The target is an anti-sigma factor antagonist from Bacteroidota.

Target sequence: MQIEQLPNGEKEHLRLSLRGELDALTAPKLYEEISRLVQERPGLQKITLHCRDLVYLSSAGAGILLMCMDNFAPKGITLELAEVQPEVYNILDLLGLTKLMSVSHA

Starting nanobody, numbered sequentially along its chain: QVQLVESGGGLVQSGDSLRLSCTASGRSISNLFFGWYRQAPGKRRELVADIINPDYPNYADSVKGRFTISRDNTKDTVYLQMNSLKPEDTAVYYCNAFSISEKKFYWGKGTQVTVSS

Here is the predicted structure of the unmutated complex.
């Protein structure tokens, strides 16, 4: 899985592009990278994960997204998923994540 | 703490079947998310099967139609039924579990599957 920070001019909004598969092999690296970026950015208010090229989500991957949400909400940071493919959306919906965070379709 | 122990690997012929088991200890399997992974010699570890709930198993394309993941909550055990085995399925198979409450991944030590032509 590849994680790329997308350019923008706002310090309060972090945009990341996810490519490939989010599963038990890739999820720890995603968590570490997001956590590092959060620590480096005082005043961060929103993180958007652009999932246009995220083609697979396992239960472990969904678990990491829940963990990110749980750790960031006390810091005033909202997590959202954008451009989510139908297969990944269905997994998120099945696990109830679409009720807990903003998830938009591709 | 969760410990995962795989069993059921072995040496078989092409076309044979094997059933792998992964038994969790230290907590109920019903509170964990499980998957099976494998690593062939000289290759990266890859996803084989994942089970979100009984109605939504998921499989790598290379094993669809041949492998079935299931779980038995009364035994804290997750299974991988592997039918029509091919030499390409030769690998160490690993059980993985994720605990949301502990925010931890657990891996088994693996079980070897060898399929001779």
């Amino acid at each position: 899985m590849q994680i790329e920070q997308l350019p923008n001019g706002e310090k309060e909004h972090l945009r990341l592009s996810l490519r490939g598969e989010l599963d038990a092999l890739t999820a720890p690296k995603l968590y570490e990278e997001i956590s590092r970026l959060v620590q480096e950015r005082p005043g961060l208010q929103k993180i958007t994960l652009h999932c246009r090229d995220l083609v697979y989500l396992s239960s472990a991957g969904a678990g990491i997204l829940l963990m990110c949400m749980d750790n960031f909400a006390p810091k005033g940071i909202t997590l959202e998923l954008a451009e989510v493919q139908p297969e990944v959306y269905n997994i998120l919906d099945l696990l109830g994540l679409t009720k807990l965070m903003s998830v938009s379709h591709a | 703490q969760v410990q995962l122990v795989e069993s059921g690997g072995g040496l078989v012929q092409s076309g044979d079947s094997l059933r792998l088991s992964c038994t969790a200890s230290g907590r109920s399997i019903s509170n964990l998310f499980f998957g099976w992974y494998r690593q062939a010699p000289g290759k990266r570890r890859e996803l084989v099967a994942d089970i979100i709930n009984p109605d939504y198993p998921n499989y790598a394309d290379s094993v669809k139609g041949r492998f079935t993941i299931s779980r038995d909550n009364t035994k804290d055990t997750v299974y991988l039924q592997m039918n029509s085995l091919k030499p390409e399925d030769t690998a160490v198979y690993y059980c993985n579990a994720f605990s949301i409450s502990e925010k931890k991944f657990y891996w088994g030590k693996g079980t070897q599957v060898t399929v001779s032509s």

All structures and binding changes described here come from computational prediction, not measurement.

## Candidate 1

With p.Asp50Asn + p.Phe105Ile, predicted affinity decreases sharply. In the starting design, Asp50 in CDR2 hydrogen-bonds to target Ser59, including its backbone, while Phe105 in CDR3 covers target Ala24, Ala27, Pro28, Ala60 and Ile64. The candidate cannot be placed reliably on the target, and either change could be responsible.

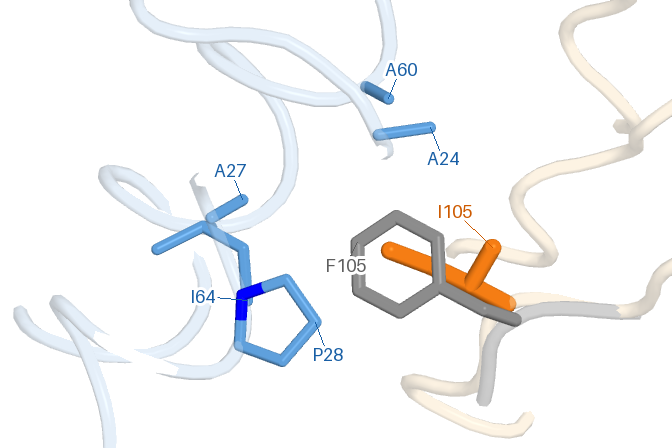
p.Phe105Ile overlaid on the earlier pose near target Ala24, Pro28 and Ile64, with the old side chain gray, the new one orange and target residues blue. The close-ups each come from a single predicted structure, whose polar contacts are dashed; the text follows the consensus of the predictions, so the two can differ.

## Candidate 2

The pair p.Asn58Gln + p.Phe105Met far outperforms the starting design in silico and becomes the working design. In CDR2, the longer Gln58 keeps asparagine's hydrogen bond to target Tyr56, adds one to the target Leu57 backbone and reaches target Ile91. Met105 retains only target Ala24 and Pro28, while binder Phe98 picks up target Ile64. Glutamine's reach is a plausible explanation, but the changes are not separated.

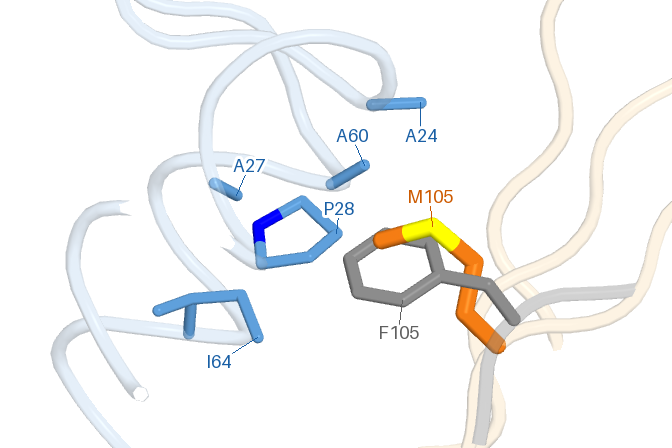
p.Phe105Met beside target Ala24, Ala27, Pro28, Ala60 and Ile64.

## Candidate 3

Introducing p.Ile52Ser + p.Asn96Met greatly decreases predicted affinity. Ile52 in CDR2 lies against target Ser59, Ile91 and Leu95, a largely hydrophobic patch that the small, polar serine hardly reaches. Met96 in CDR3 adds target Ala60 to the existing Ala24 contact, but binder Gln58 loses its hydrogen bond to target Tyr56. Lost hydrophobic packing probably contributes.

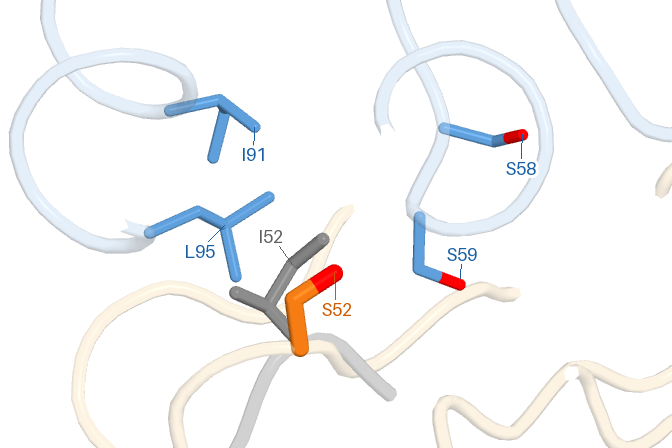
p.Ile52Ser with target Ser59, Ile91 and Leu95.

## Candidate 4

This candidate, p.Asp50Glu + p.Asn96Tyr, underperforms severely in silico. No dependable binding mode emerges. Glutamate keeps the charge, but its length may disturb the hydrogen bonds to target Ser59; tyrosine may equally be too bulky beside target Ala24.

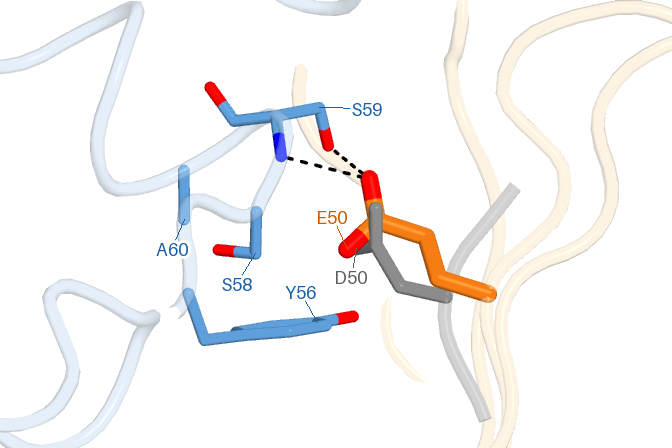
p.Asp50Glu near target Tyr56, Ser58, Ser59 and Ala60.

## Candidate 5

Predicted affinity increases with p.Lys103Gln, which joins the working design. Both side chains at this CDR3 position rest on target Met67 and hydrogen-bond to target Asn71, so the contacts do not explain the gain. Lysine's initial salt bridge to target Asp70 is already absent before this change, suggesting that a neutral amide suffices.

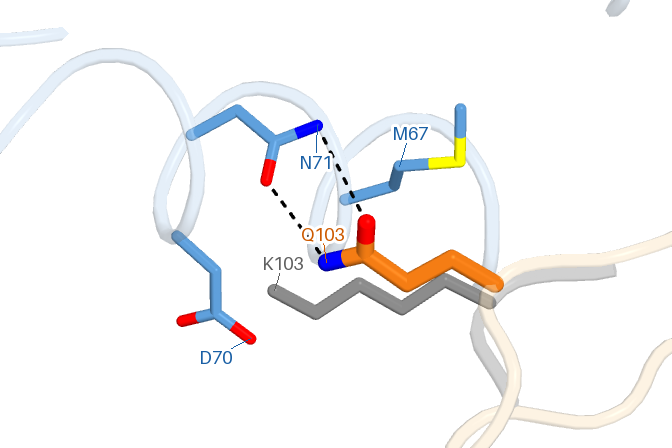
p.Lys103Gln with target Met67, Asp70 and Asn71.

## Candidate 6

The change p.Phe33His causes a large decrease in predicted affinity. Phe33 in CDR1 spans target Ser59, Gly63 and Leu95, whereas histidine keeps only Ser59. Hydrogen bonds from binder Tyr56 to target Asn90 and from binder Gln58 to target Tyr56 also disappear. The smaller, more polar ring seems a poor match for this helical surface.

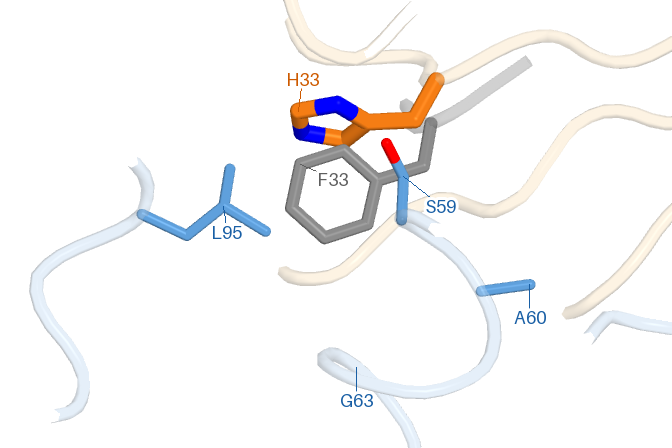
p.Phe33His against target Ser59, Gly63 and Leu95.

## Candidate 7

Combining p.Ile52Leu + p.Asn96Phe yields a candidate that underperforms badly in silico. Its placement is too uncertain to assign contacts. Leucine's different branching could spoil the fit against target Ile91 and Leu95, or phenylalanine could crowd target Ala24.

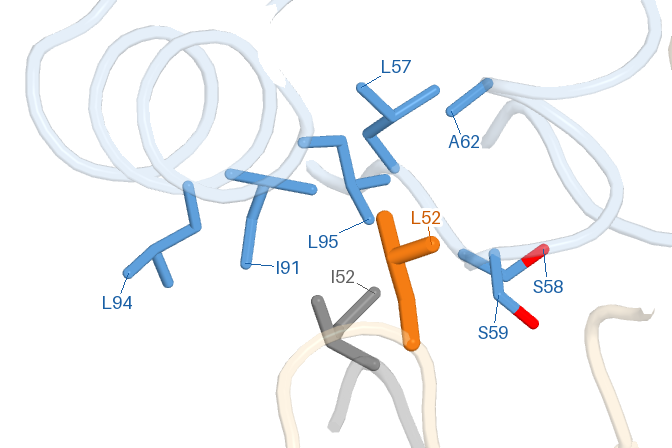
p.Ile52Leu overlaid on the earlier pose near target Ser59, Ile91, Leu94 and Leu95.

## Candidate 8

For p.Gln58Lys + p.Gln103Asn, predicted affinity decreases steeply. Lys58 forms a salt bridge with target Glu87 but gives up the hydrogen bonds to target Tyr56 and Leu57 and the contact with target Ile91. The shorter Asn103 still touches target Met67 but no longer bonds to target Asn71. The new charge pair apparently cannot offset these losses.

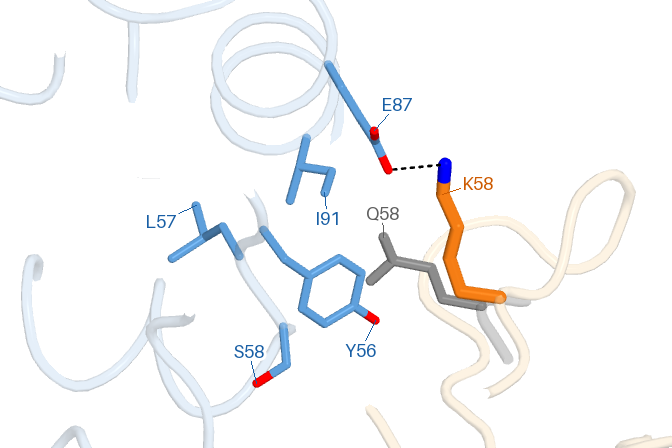
p.Gln58Lys with target Tyr56, Leu57, Glu87 and Ile91.

## Candidate 9

The CDR2 pair p.Asn53Thr + p.Pro57Ser outperforms the working design in silico and is carried forward. Thr53 settles against target Leu94, which asparagine only grazes, while position 57 makes no lasting contact either way. Binder Ile52 also reaches target Leu94, and the binder Ile51 backbone gains a hydrogen bond to target Ser59. Threonine's methyl group, a loop freed of proline, or both may improve the fit.

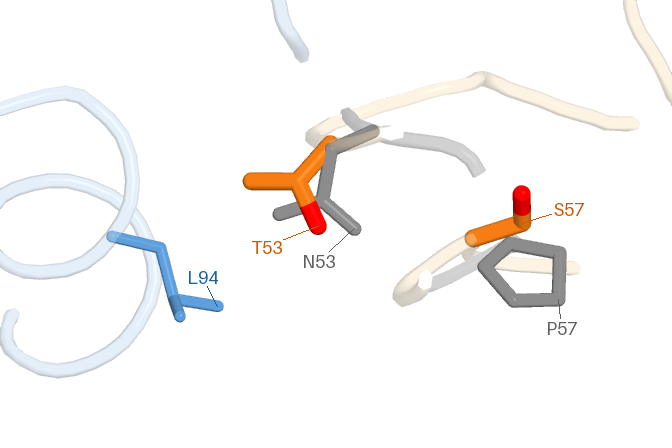
p.Asn53Thr + p.Pro57Ser with target Leu94.

## Candidate 10

Predicted affinity decreases drastically with p.Asp50Tyr + p.Gln58Val. The model finds no convincing complex. A bulky ring replaces the carboxylate at target Ser59, and valine cannot reproduce glutamine's hydrogen bonds to target Tyr56 and Leu57, so both changes are suspect.

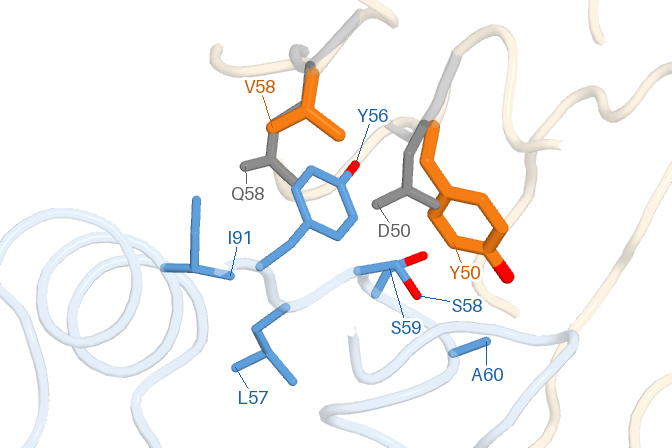
p.Asp50Tyr + p.Gln58Val overlaid on the earlier pose near target Tyr56, Leu57, Ser59 and Ile91.

## Candidate 11

With p.Ile29Val + p.Met105Phe, the design underperforms in silico. Position 29 in CDR1 has no persistent target contact as either residue. Phe105 regains target Ala27, Ala60 and Ile64 alongside Ala24 and Pro28, so the contacts offer no explanation for the decline.

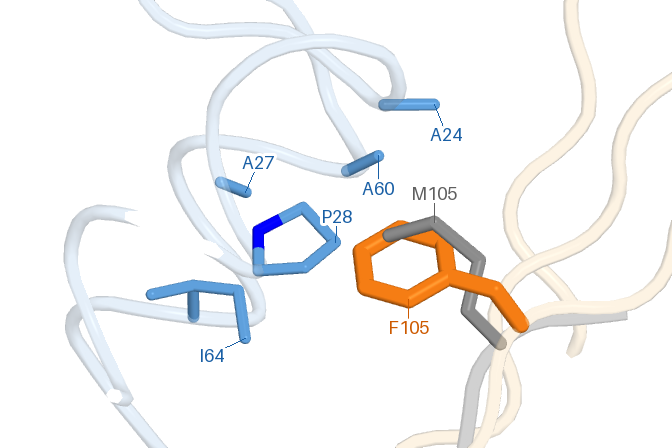
p.Met105Phe among target Ala24, Ala27, Pro28, Ala60 and Ile64.

## Candidate 12

Predicted affinity is essentially unchanged by p.Phe34Leu + p.Glu102Asp, and neither is retained. Position 34 in CDR1 only brushes target Ser59, and position 102 in CDR3 stays unengaged. Elsewhere, CDR3 gains contacts with target Ala60, Leu66 and Met67 while binder Phe33 loses target Leu95, shifts that may cancel out.

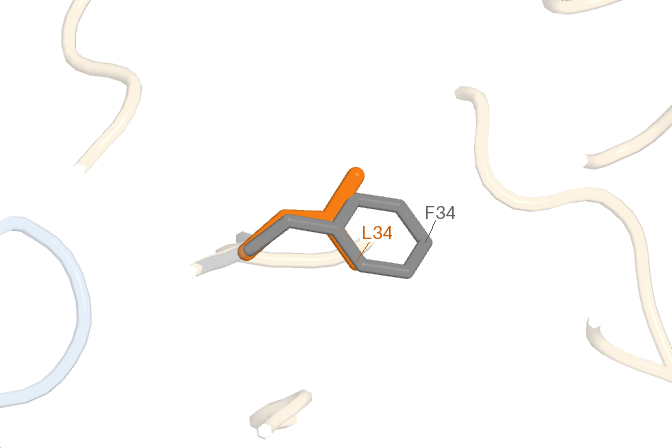
p.Phe34Leu, with no target residue close enough to draw.

## Candidate 13

The CDR3 changes p.Asn96Gly + p.Phe98Tyr strongly decrease predicted affinity. Glycine abandons asparagine's contact with target Ala24. Tyr98 keeps target Ala60 and Ile64 but trades Gly63 for Ala24, and binder Met105 loses target Pro28. A gap at 96 or a hydroxyl on a nonpolar surface could unsettle the loop.

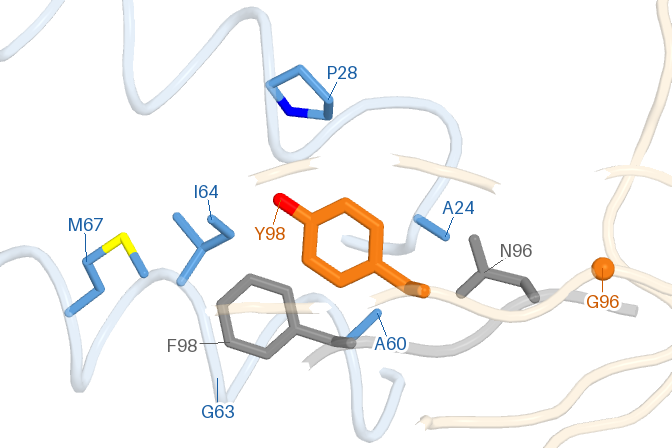
p.Asn96Gly + p.Phe98Tyr near target Ala24, Pro28, Ala60, Gly63 and Ile64.

## Candidate 14

On its own, p.Phe34Leu performs on par with the working design in silico and is not adopted. Leucine, like phenylalanine, scarcely meets target Ser59, which probably explains the tolerance. Binder Ile100 gains target Leu66, while contacts with target Ile91 and Leu95 thin out.

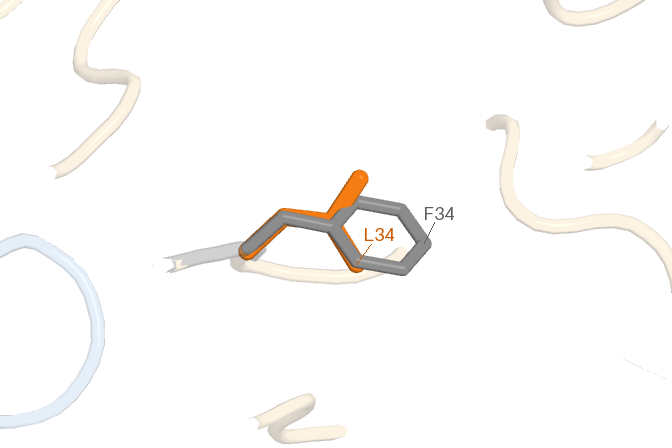
p.Phe34Leu alone, with no target residue within drawing range.

## Candidate 15

A large decrease in predicted affinity follows p.Gln103Ile. Isoleucine keeps target Met67 and adds target Tyr31 but cannot hydrogen-bond to target Asn71. Binder Phe33 also loses target Gly63 and Leu95, although binder Ile100 gains target Gly63 and Leu66. Together with the lysine and asparagine variants, this suggests that position 103 needs a polar group long enough to reach target Asn71.

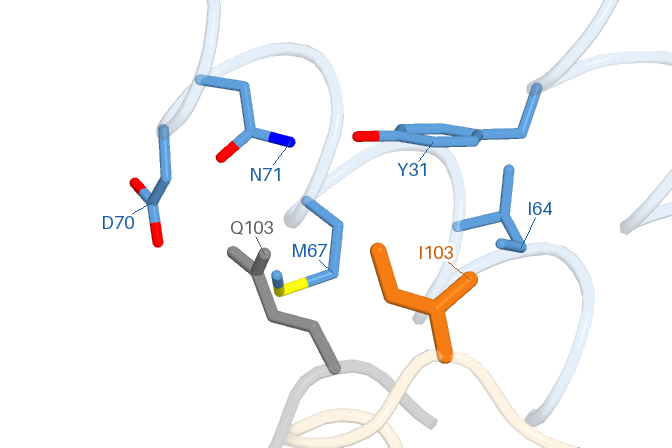
p.Gln103Ile with target Tyr31, Met67 and Asn71.

## Candidate 16

The single change p.Ile52Arg underperforms by a wide margin in silico. Isoleucine nestles among target Ser59, Ile91, Leu94 and Leu95, whereas arginine only skims Leu95. A long, charged side chain appears ill suited to this hydrophobic patch.

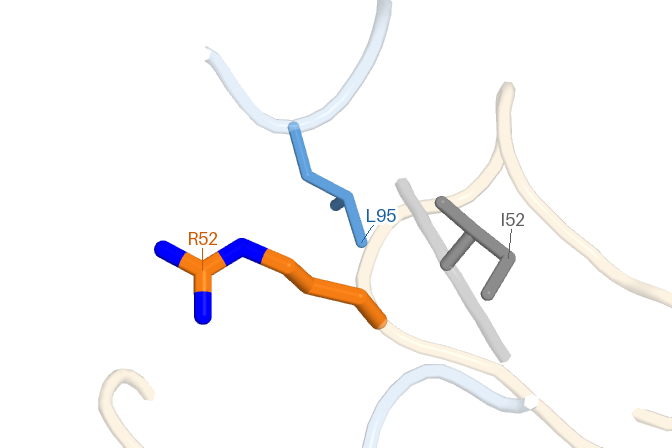
p.Ile52Arg near target Leu95, with the old binder overlaid on the new pose.

## Candidate 17

With p.Pro54Asp + p.Met105Phe, predicted affinity holds about steady, and the working design stays as it is. Position 54 in CDR2 makes no stable target contact before or after. Phe105 again adds target Ala27, Ala60 and Ile64 without evident benefit. Since its partner change differs from candidate 11, any preference for methionine remains uncertain.

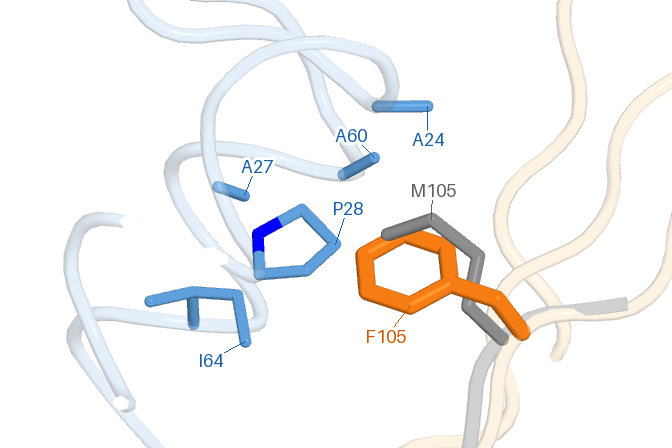
p.Met105Phe next to target Ala24, Ala27, Pro28, Ala60 and Ile64.

## Candidate 18

The pair p.Ile100Leu + p.Glu102Asp roughly matches the working design in silico and is not kept. In CDR3, Leu100 reaches target Leu66 and Met67, where isoleucine has no steady contact, and position 102 remains unengaged. Binder Phe33 again loses target Leu95, possibly offsetting the added packing.

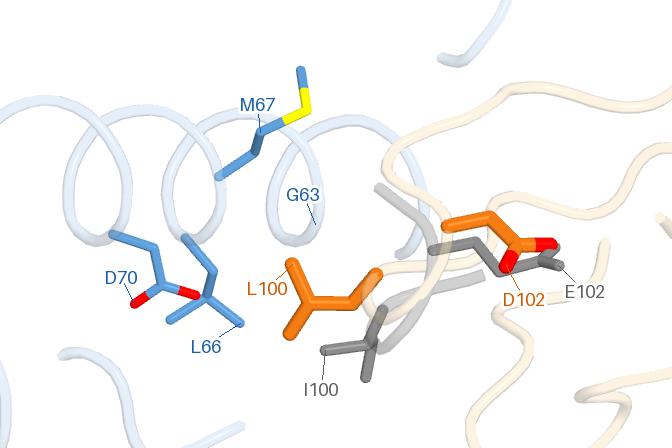
p.Ile100Leu + p.Glu102Asp near target Gly63, Leu66, Met67 and Asp70.

## Final design

Candidate 9 is the best overall, carrying p.Asn53Thr + p.Pro57Ser + p.Asn58Gln + p.Lys103Gln + p.Phe105Met. It far outperforms the starting nanobody in silico, and its interface is confidently predicted.

Final sequence: QVQLVESGGGLVQSGDSLRLSCTASGRSISNLFFGWYRQAPGKRRELVADIITPDYSQYADSVKGRFTISRDNTKDTVYLQMNSLKPEDTAVYYCNAFSISEQKMYWGKGTQVTVSS

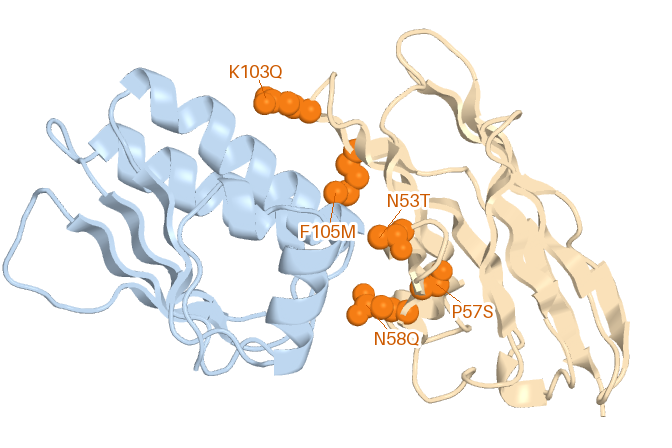
The final complex, with the target pale blue, the binder pale orange and side chains that differ from the start as orange spheres.

The predictions favor hydrophobic coverage of the target's helices: binder Phe33 over Gly63 and Leu95, Ile52 against Ile91, Leu94 and Leu95, Thr53 and Tyr56 beside Leu94, and Phe98 over Ala60 and Ile64. Methionine or phenylalanine at binder position 105 covers target Ala24 and Pro28. Framework residues Tyr37, Arg45 and Trp107 hold the target's Ala24–Leu25 loop and Leu47 meets target Tyr56, though none of these is varied.

The favored polar contacts appear to depend on reach: binder Asp50 to target Ser59, Gln58 to target Tyr56 and the Leu57 backbone, and Gln103 to target Asn71. The predictions argue against histidine at binder position 33, arginine at 52 and isoleucine at 103. Every candidate replacing binder Asp50 or Asn96 also fares much worse, although always with a second change. Extra contacts bring no predicted gain when they come at the cost of this core packing or these hydrogen bonds.